Interviewer: A phenylalanine sits in a loop of this target, beside strands bearing leucine, valine and arginine. The protein is partner of bursicon, from Araneoidea spiders.

The target sequence is: MPKKMTSNFANYLLITWYTFLLINQVCSREQNEVEVAEVVAAMKDACETLPSTIQVTKEEYDDLGNVVRSCEGTIGVTKCEGTCTSQIQPSVVTPTGFLKDCHCCRETWMRQREILLTDCYTQDGKRIFGQQGTMVIHLKEPEACACHKCGL

The starting design, a 68-residue minibinder, is: DLEIIKIEIWLDDDGYILDIKITFDDGSWIYIADESREGNKRYYRAWYMDKNGDITKEPINFVVEDNN

Predicted starting complex, target first:
Amino acid sequence: MPKKMTSNFANYLLITWYTFLLINQVCSREQNEVEVAEVVAAMKDACETLPSTIQVTKEEYDDLGNVVRSCEGTIGVTKCEGTCTSQIQPSVVTPTGFLKDCHCCRETWMRQREILLTDCYTQDGKRIFGQQGTMVIHLKEPEACACHKCGL
Amino acid sequence: DLEIIKIEIWLDDDGYILDIKITFDDGSWIYIADESREGNKRYYRAWYMDKNGDITKEPINFVVEDNN
């Protein structure tokens, strides 16, 4: 049965040396790739790509469809938010009798992310540690947002 | 520079380290999970996550020998 303790100093010292190496690797700054992002025109100032936070729960099933574990986490993501100018007016030249010019704030580009969930539980709600206590998930989020035609 | 603000350690019943979470002042963290054990060797895997939980670097595998 796993427990949280601070009294095992010998193992702690060895682990901290390896974590120190990892910390130095993180601090040595990996090259940032400059992505060519689509710059939204000024007329779309009300539609933005904004930070947001979501709660994620992901279940893993066995071959019989039973839940073998459930992993969760709070993840920072991006969203498209804002307003776009839209117009509907009468028309005698369209089959519908209307001329629609509708725009929605939505993604121009999506990017894929790889995320680690570290809070995994059995069906009984027991915390799982180690290899089965982590789950890598993938999600897509907006990289750029703009006003685009609605629908289709 | 990142500063460590919290270290969380989970132990098994024998007092050996299962998992470690190290949280930095910008909200990013390192997570170290017990992968496997072989004799007196314990194999761990470590991830770095940014403040959004994004894996931006390859995880590191390492081994700790327990000499008694």

How do the two meet?

Designer: All the structures and binding effects here are computed, and none is measured. That phenylalanine, target Phe129, lies against binder Trp10, Leu18 and Asp19. Binder Tyr31, Trp47 and Met49 together cover target Leu116, Thr118 and Thr134. A binder loop carrying Asn52, Asp54 and Ile55 meets the target strand running from Arg113 to Leu116.

Interviewer: The first trial is Y31L. How does it fare?

Designer: It ranks lower than the start, which stays in place. Tyr31, on the binder's third strand, rests against target Thr118 and Thr134. With leucine, the prediction cannot place the binder reliably, so the new contacts are unknown. A shorter, branched side chain may cover those threonines less well than a flat ring.

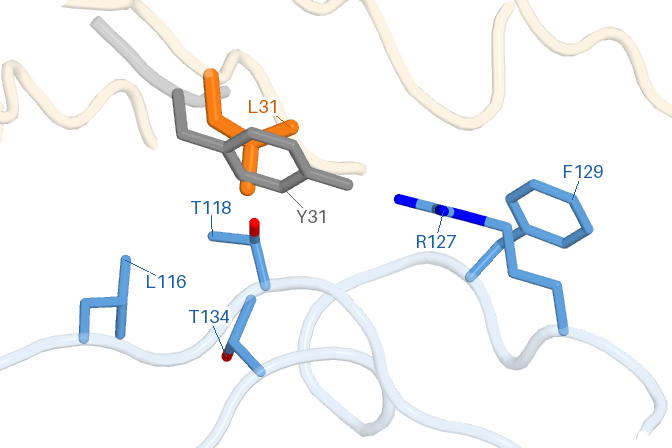
Y31L near target Leu116, Thr118 and Thr134, with the old side chain gray, the new one orange and target residues blue. Here and below, any dashes link polar atoms that lie close in one sampled model; the text counts only contacts that most of the models share.

Interviewer: What about D34Q?

Designer: It ranks far higher and becomes the best design so far. Either residue at this third-strand position forms a backbone-to-backbone hydrogen bond with target Gln131, so the contacts don't explain the gain. The binder shifts, and removing a negative charge may help it settle against the target loop.

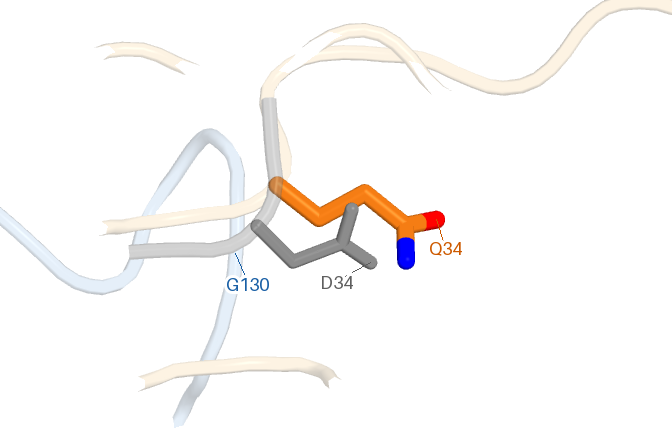
D34Q beside target Gly130.

Interviewer: How does E35K+R42F+Y48F do on top of that?

Designer: It comes out ahead in the prediction, and all three replacements carry forward. Binder Glu35 only grazes target Gln131, whereas Lys35 lies against it and hydrogen-bonds to its backbone and to target Thr134. Positions 42 and 48, on the binder's fourth strand, have no lasting target contact before or after. As the binder moves, its Asn52 gains packing and a backbone hydrogen bond with target Gly76, while its Ala33 eases off target Gly130. Lysine is a plausible contributor, but this trial cannot separate the three.

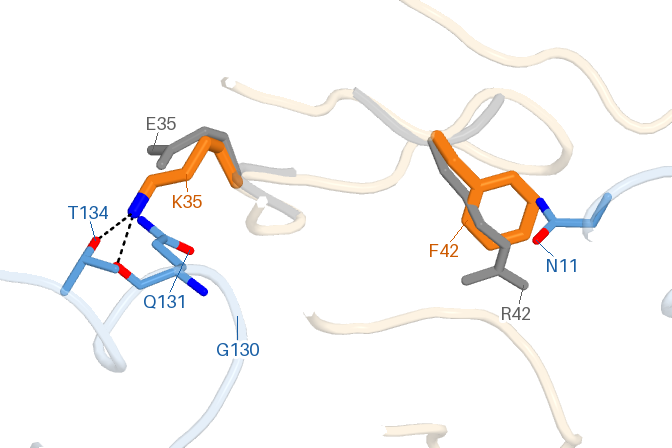
E35K and R42F with target Asn11, Gly130, Gln131 and Thr134.

Interviewer: And V63A?

Designer: The ranking is about the same, so valine stays. Neither side chain holds a contact with the target from this spot on the binder's fifth strand.

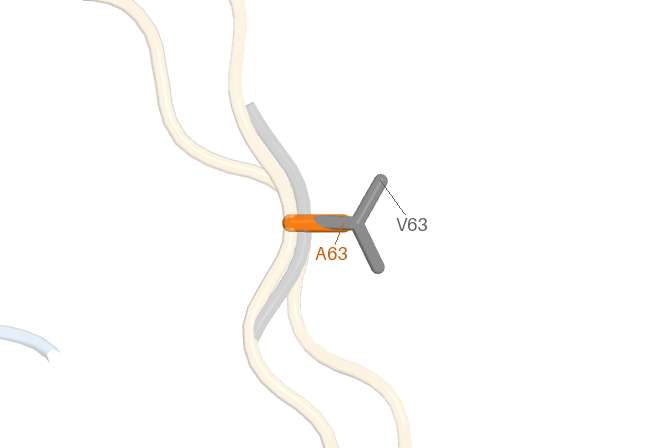
V63A, with no target residue near enough to draw.

Interviewer: What happens with L2Q+D19P+I30A?

Designer: That combination is computed to be unfavorable and is dropped. Asp19, on the binder's second strand, touches target Phe129 and hydrogen-bonds to the backbone of target Gly130. Proline keeps only the Phe129 contact. The binder shifts, its backbone bond to target Gln131 passes from Gln34 to Lys35, and its Tyr31 gains a hydrogen bond to target Arg127. Binder positions 2 and 30 never steadily engage the target, but proline and alanine could both unsettle their strands, so the blame is uncertain.

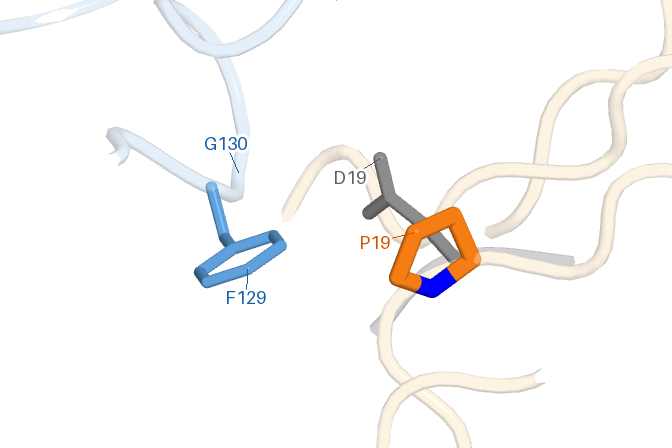
D19P beside target Phe129 and Gly130.

Interviewer: And the single replacement D19F?

Designer: It is predicted to bind more weakly, so Asp19 remains. The new ring meets target Phe129 but cannot hydrogen-bond to Gly130, and the backbone bond to target Gln131 again moves to binder Lys35. This suggests that a small polar group suits the exposed loop backbone better than added hydrophobic bulk.

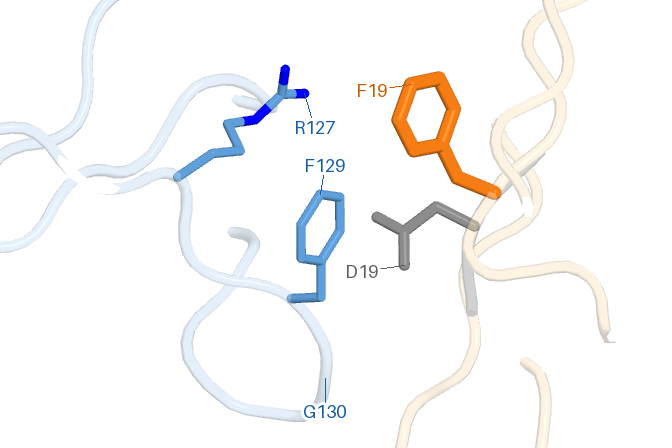
D19F with target Arg127, Phe129 and Gly130.

Interviewer: What does I55D do?

Designer: It ranks far lower and is discarded. Ile55, in the binder loop, lies against target Glu114 and Leu116 and pairs its backbone with that of Glu114. Aspartate sustains none of this, and binder Lys35 also loses its packing against target Gln131. A carboxylate is probably ill suited to a place between a leucine and another negative charge.

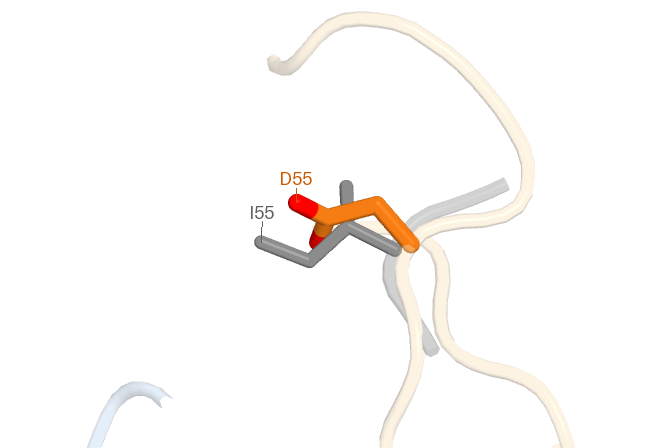
I55D, with no target residue close enough to show.

Interviewer: How about Y31N+K35T+G53R?

Designer: It comes out far behind in the prediction, and none of it is kept. The binder gives up the ring covering target Leu116, Thr118 and Thr134, along with the lysine reaching target Gln131. It also takes on a bulky arginine where its loop glycine skims target Arg113 through Leu116. No dependable arrangement of the complex emerges, and any of the three could contribute.

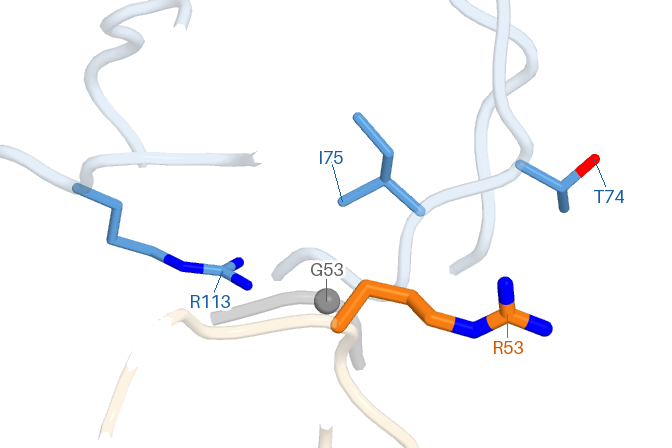
G53R near target Thr74, Ile75 and Arg113.

Interviewer: Where does W47D land?

Designer: Far lower in the ranking, so tryptophan stays. From the binder's fourth strand, Trp47 covers target Leu116 and Thr134. With aspartate, the binder's placement is too uncertain to describe. A small charged group likely cannot stand in for a broad ring that shields leucine from water.

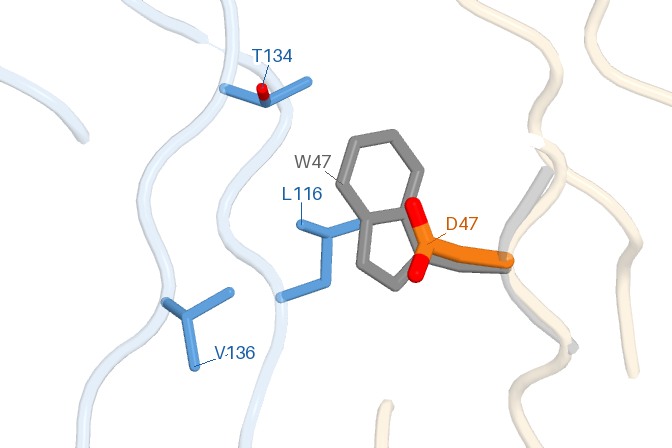
W47D with target Leu116, Thr134 and Val136.

Interviewer: What comes of A33Q+W47F+D54E?

Designer: It ranks about level with the best design so far and is not adopted. Binder Gln33 hydrogen-bonds to target Thr134 and the Gly130 backbone, where alanine hardly reaches. Binder Phe47 keeps target Leu116 but loses Thr134, and Glu54 preserves the aspartate's salt bridges to target Arg111 and Arg113.

In the shifted complex, binder Tyr31 bonds to target Arg127, and binder Ile55 reaches target Ile115. The Lys35 backbone bonds to target Gln131 in place of its side chain and the Gln34 backbone. Binder Asp19 loses its bond to target Gly130, so that bond is apparently not indispensable. Gains and losses may cancel.

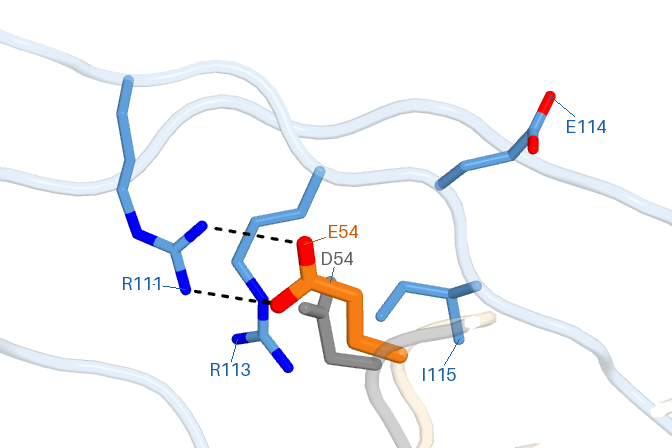
D54E among target Arg111, Arg113, Glu114 and Ile115.

Interviewer: And D54T?

Designer: It is predicted to bind more tightly and becomes the best design so far. This binder loop position gives up its salt bridges to target Arg111 and Arg113, but threonine still rests against Arg113 and hydrogen-bonds to it. The binder shifts, bringing its Ile55 against target Ile115. Exposed salt bridges often contribute little, so a neutral side chain that allows closer packing may be worth more than either acid.

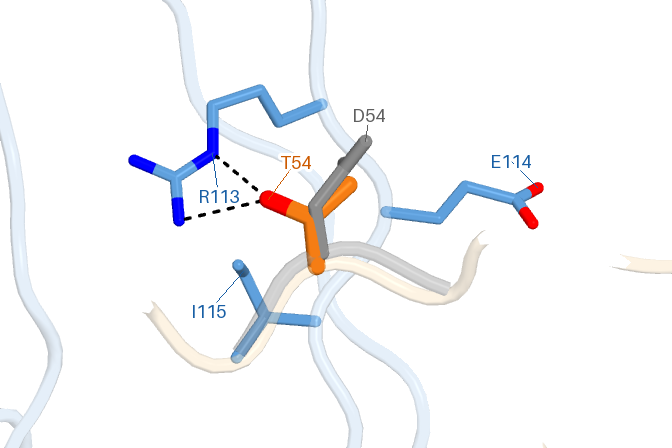
D54T alongside target Arg113, Glu114 and Ile115.

Interviewer: How does Y31F compare with that design?

Designer: The two are roughly tied, and tyrosine is retained. Phenylalanine covers the same target residues, Leu116, Thr118 and Thr134, while binder Ala33 settles against target Gly130. Taken with the leucine result, this suggests that the ring matters and its hydroxyl adds little.

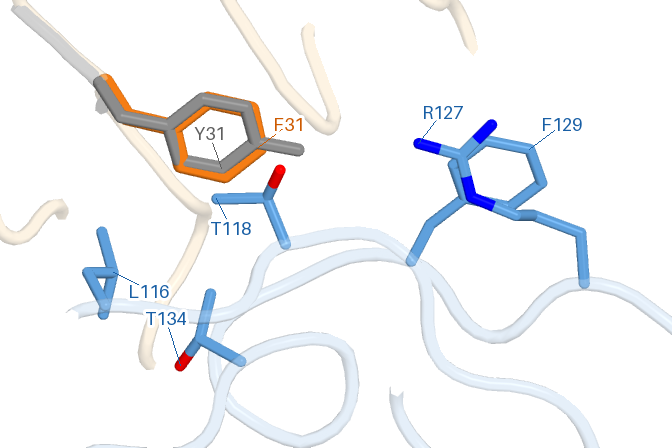
Y31F with target Leu116, Thr118 and Thr134.

Interviewer: What is the effect of E8D?

Designer: The rank hardly moves, and glutamate stays. Although the binder shifts, neither acid on its first strand keeps hold of the target.

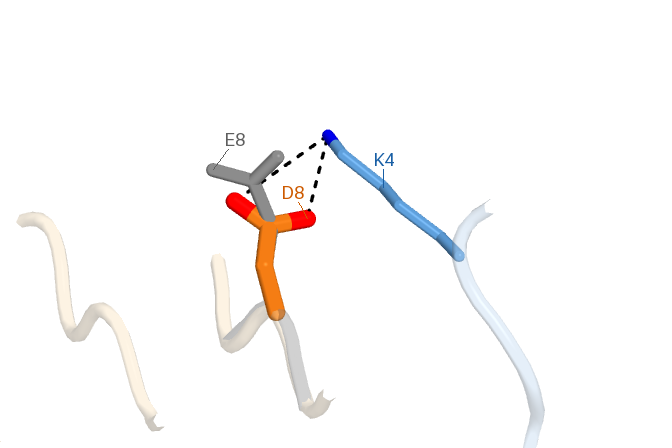
E8D near target Lys4.

Interviewer: What about L18F+Y31M+N52T?

Designer: It is computed to be strongly unfavorable and is set aside. Binder Phe18 meets target Phe129, as leucine does. Binder Thr52 keeps the contacts with target Gly76 and Arg113 and adds a hydrogen bond to the latter, while binder Ala33 gains target Gly130. Binder Met31 reaches target Leu116 and Thr118 but loses Thr134. That fits a preference for a ring at 31, but these modest differences don't fully explain so large a drop, and no replacement is isolated.

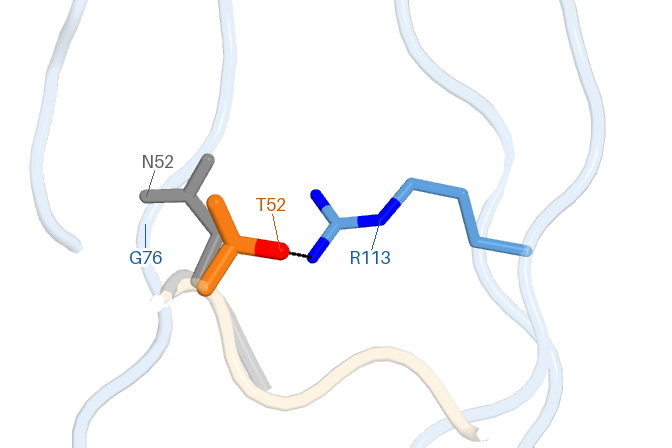
N52T beside target Gly76 and Arg113.

Interviewer: How does D13M turn out?

Designer: Essentially even in the prediction, so it is left out. This binder loop position makes no persistent contact with the target, whether charged or hydrophobic.

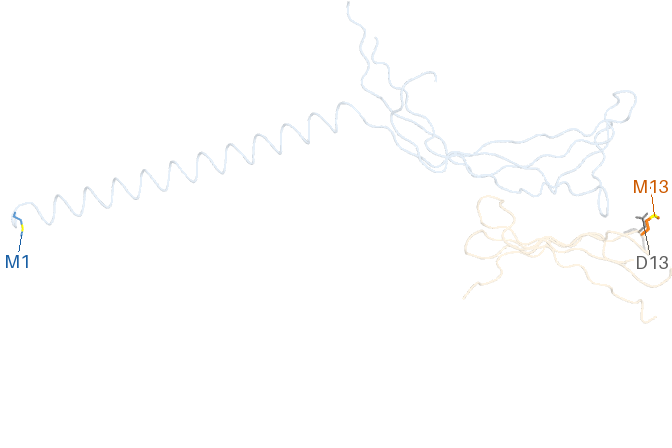
D13M near target Met1.

Interviewer: And K35H?

Designer: It ranks about the same, and lysine remains. The binder shifts, and histidine only brushes target Gln131, losing the hydrogen bonds to that residue and to Thr134. Those bonds appear dispensable, which is a reason not to credit Lys35 alone for the earlier gain from E35K+R42F+Y48F.

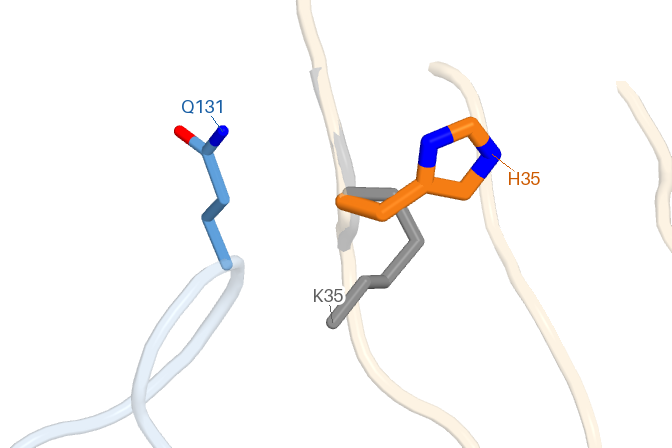
K35H next to target Gln131.

Interviewer: What does the prediction make of K6I?

Designer: There is no appreciable change, so it isn't carried forward. Neither residue on the binder's first strand steadily touches the target. Binder Ala33 picks up target Gly130, again without evident benefit.

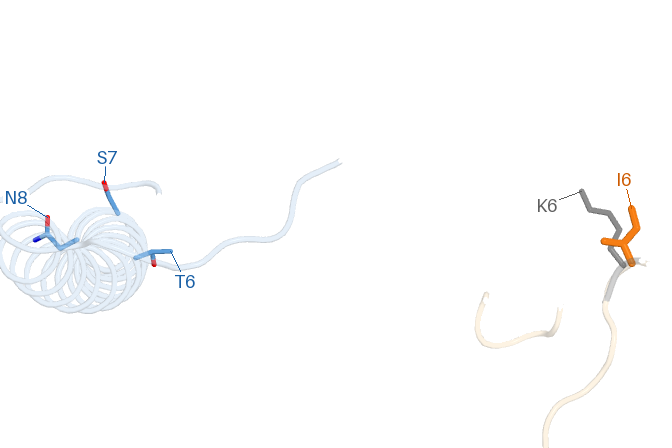
K6I with target Thr6, Ser7 and Asn8.

Interviewer: How does L11Q fare?

Designer: It comes out about level, and leucine stays. This is another first-strand binder position where neither side chain engages the target consistently.

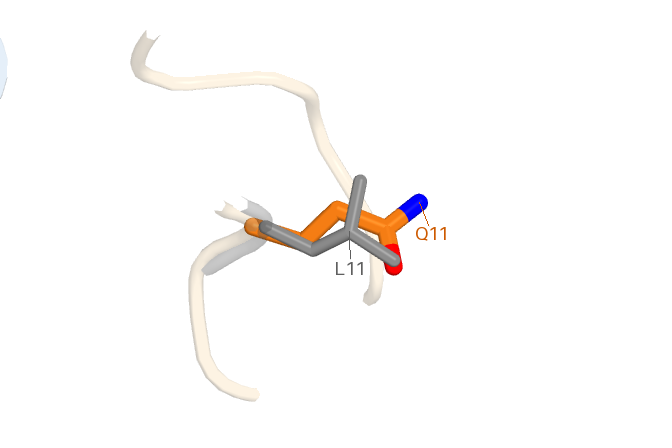
L11Q, with no target residue within drawing range.

Interviewer: And Y31F+Q34F+W47Y?

Designer: It roughly matches the best design so far without displacing it. Binder Phe31 keeps the tyrosine's contacts, and Tyr47 holds target Leu116 while losing Thr134. Binder Phe34 preserves the backbone bond to target Gln131, and Ala33 gains target Gly130. Exchanging one ring for another seems tolerated, and the earlier gain at 34 may owe more to removing aspartate than to adding glutamine.

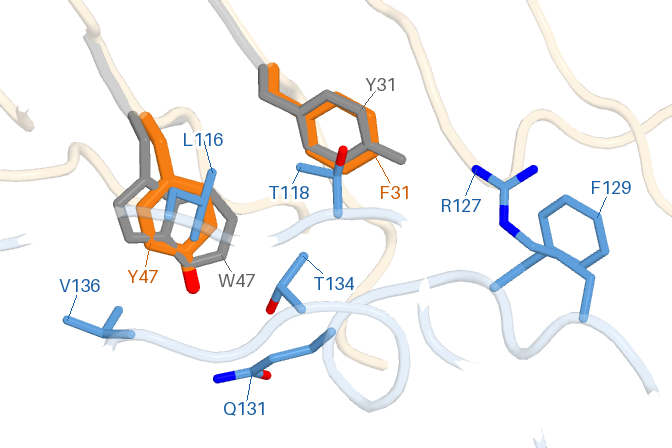
Y31F and W47Y with target Leu116, Thr118, Thr134 and Val136.

Interviewer: Which design is best overall?

Designer: The one carrying D34Q+E35K+R42F+Y48F+D54T. It ranks far higher than the start, and its interface is predicted with confidence.

Its sequence is: DLEIIKIEIWLDDDGYILDIKITFDDGSWIYIAQKSREGNKFYYRAWFMDKNGTITKEPINFVVEDNN

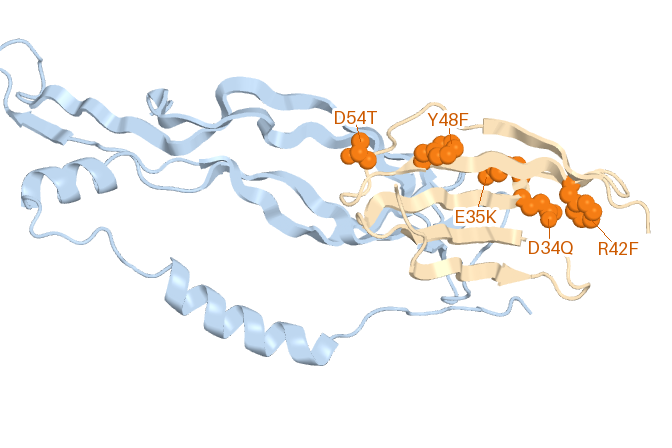
The whole final complex, with the target pale blue, the binder pale orange and side chains that differ from the start as orange spheres.

Interviewer: So what does this target want from a binder?

Designer: The predictions favor aromatic rings at binder positions 31 and 47, over the target surface formed by Leu116, Thr118 and Thr134, with binder Trp29 and Met49 adding cover. Tyrosine or phenylalanine serves at 31, and smaller rings are tolerated at 47, at least in combination with other replacements. They also favor hydrophobic Ile55, which pairs its backbone with target Glu114 and lies against target Ile115, Leu116 and Val136.

Around that center, binder Trp10, Leu18 and the small, polar Asp19 meet target Phe129, while the backbones of binder residues 34 and 52 bond to target Gln131 and Gly76, respectively. Neutral glutamine at 34 and threonine at 54 both come out ahead of aspartate, even where that sacrifices salt bridges. Lysine and histidine do about equally well at 35.

The predictions argue against aspartate at binder positions 47 or 55, losing the ring at 31, and phenylalanine at 19. Single replacements at positions with no lasting target contact leave the ranking about where it is.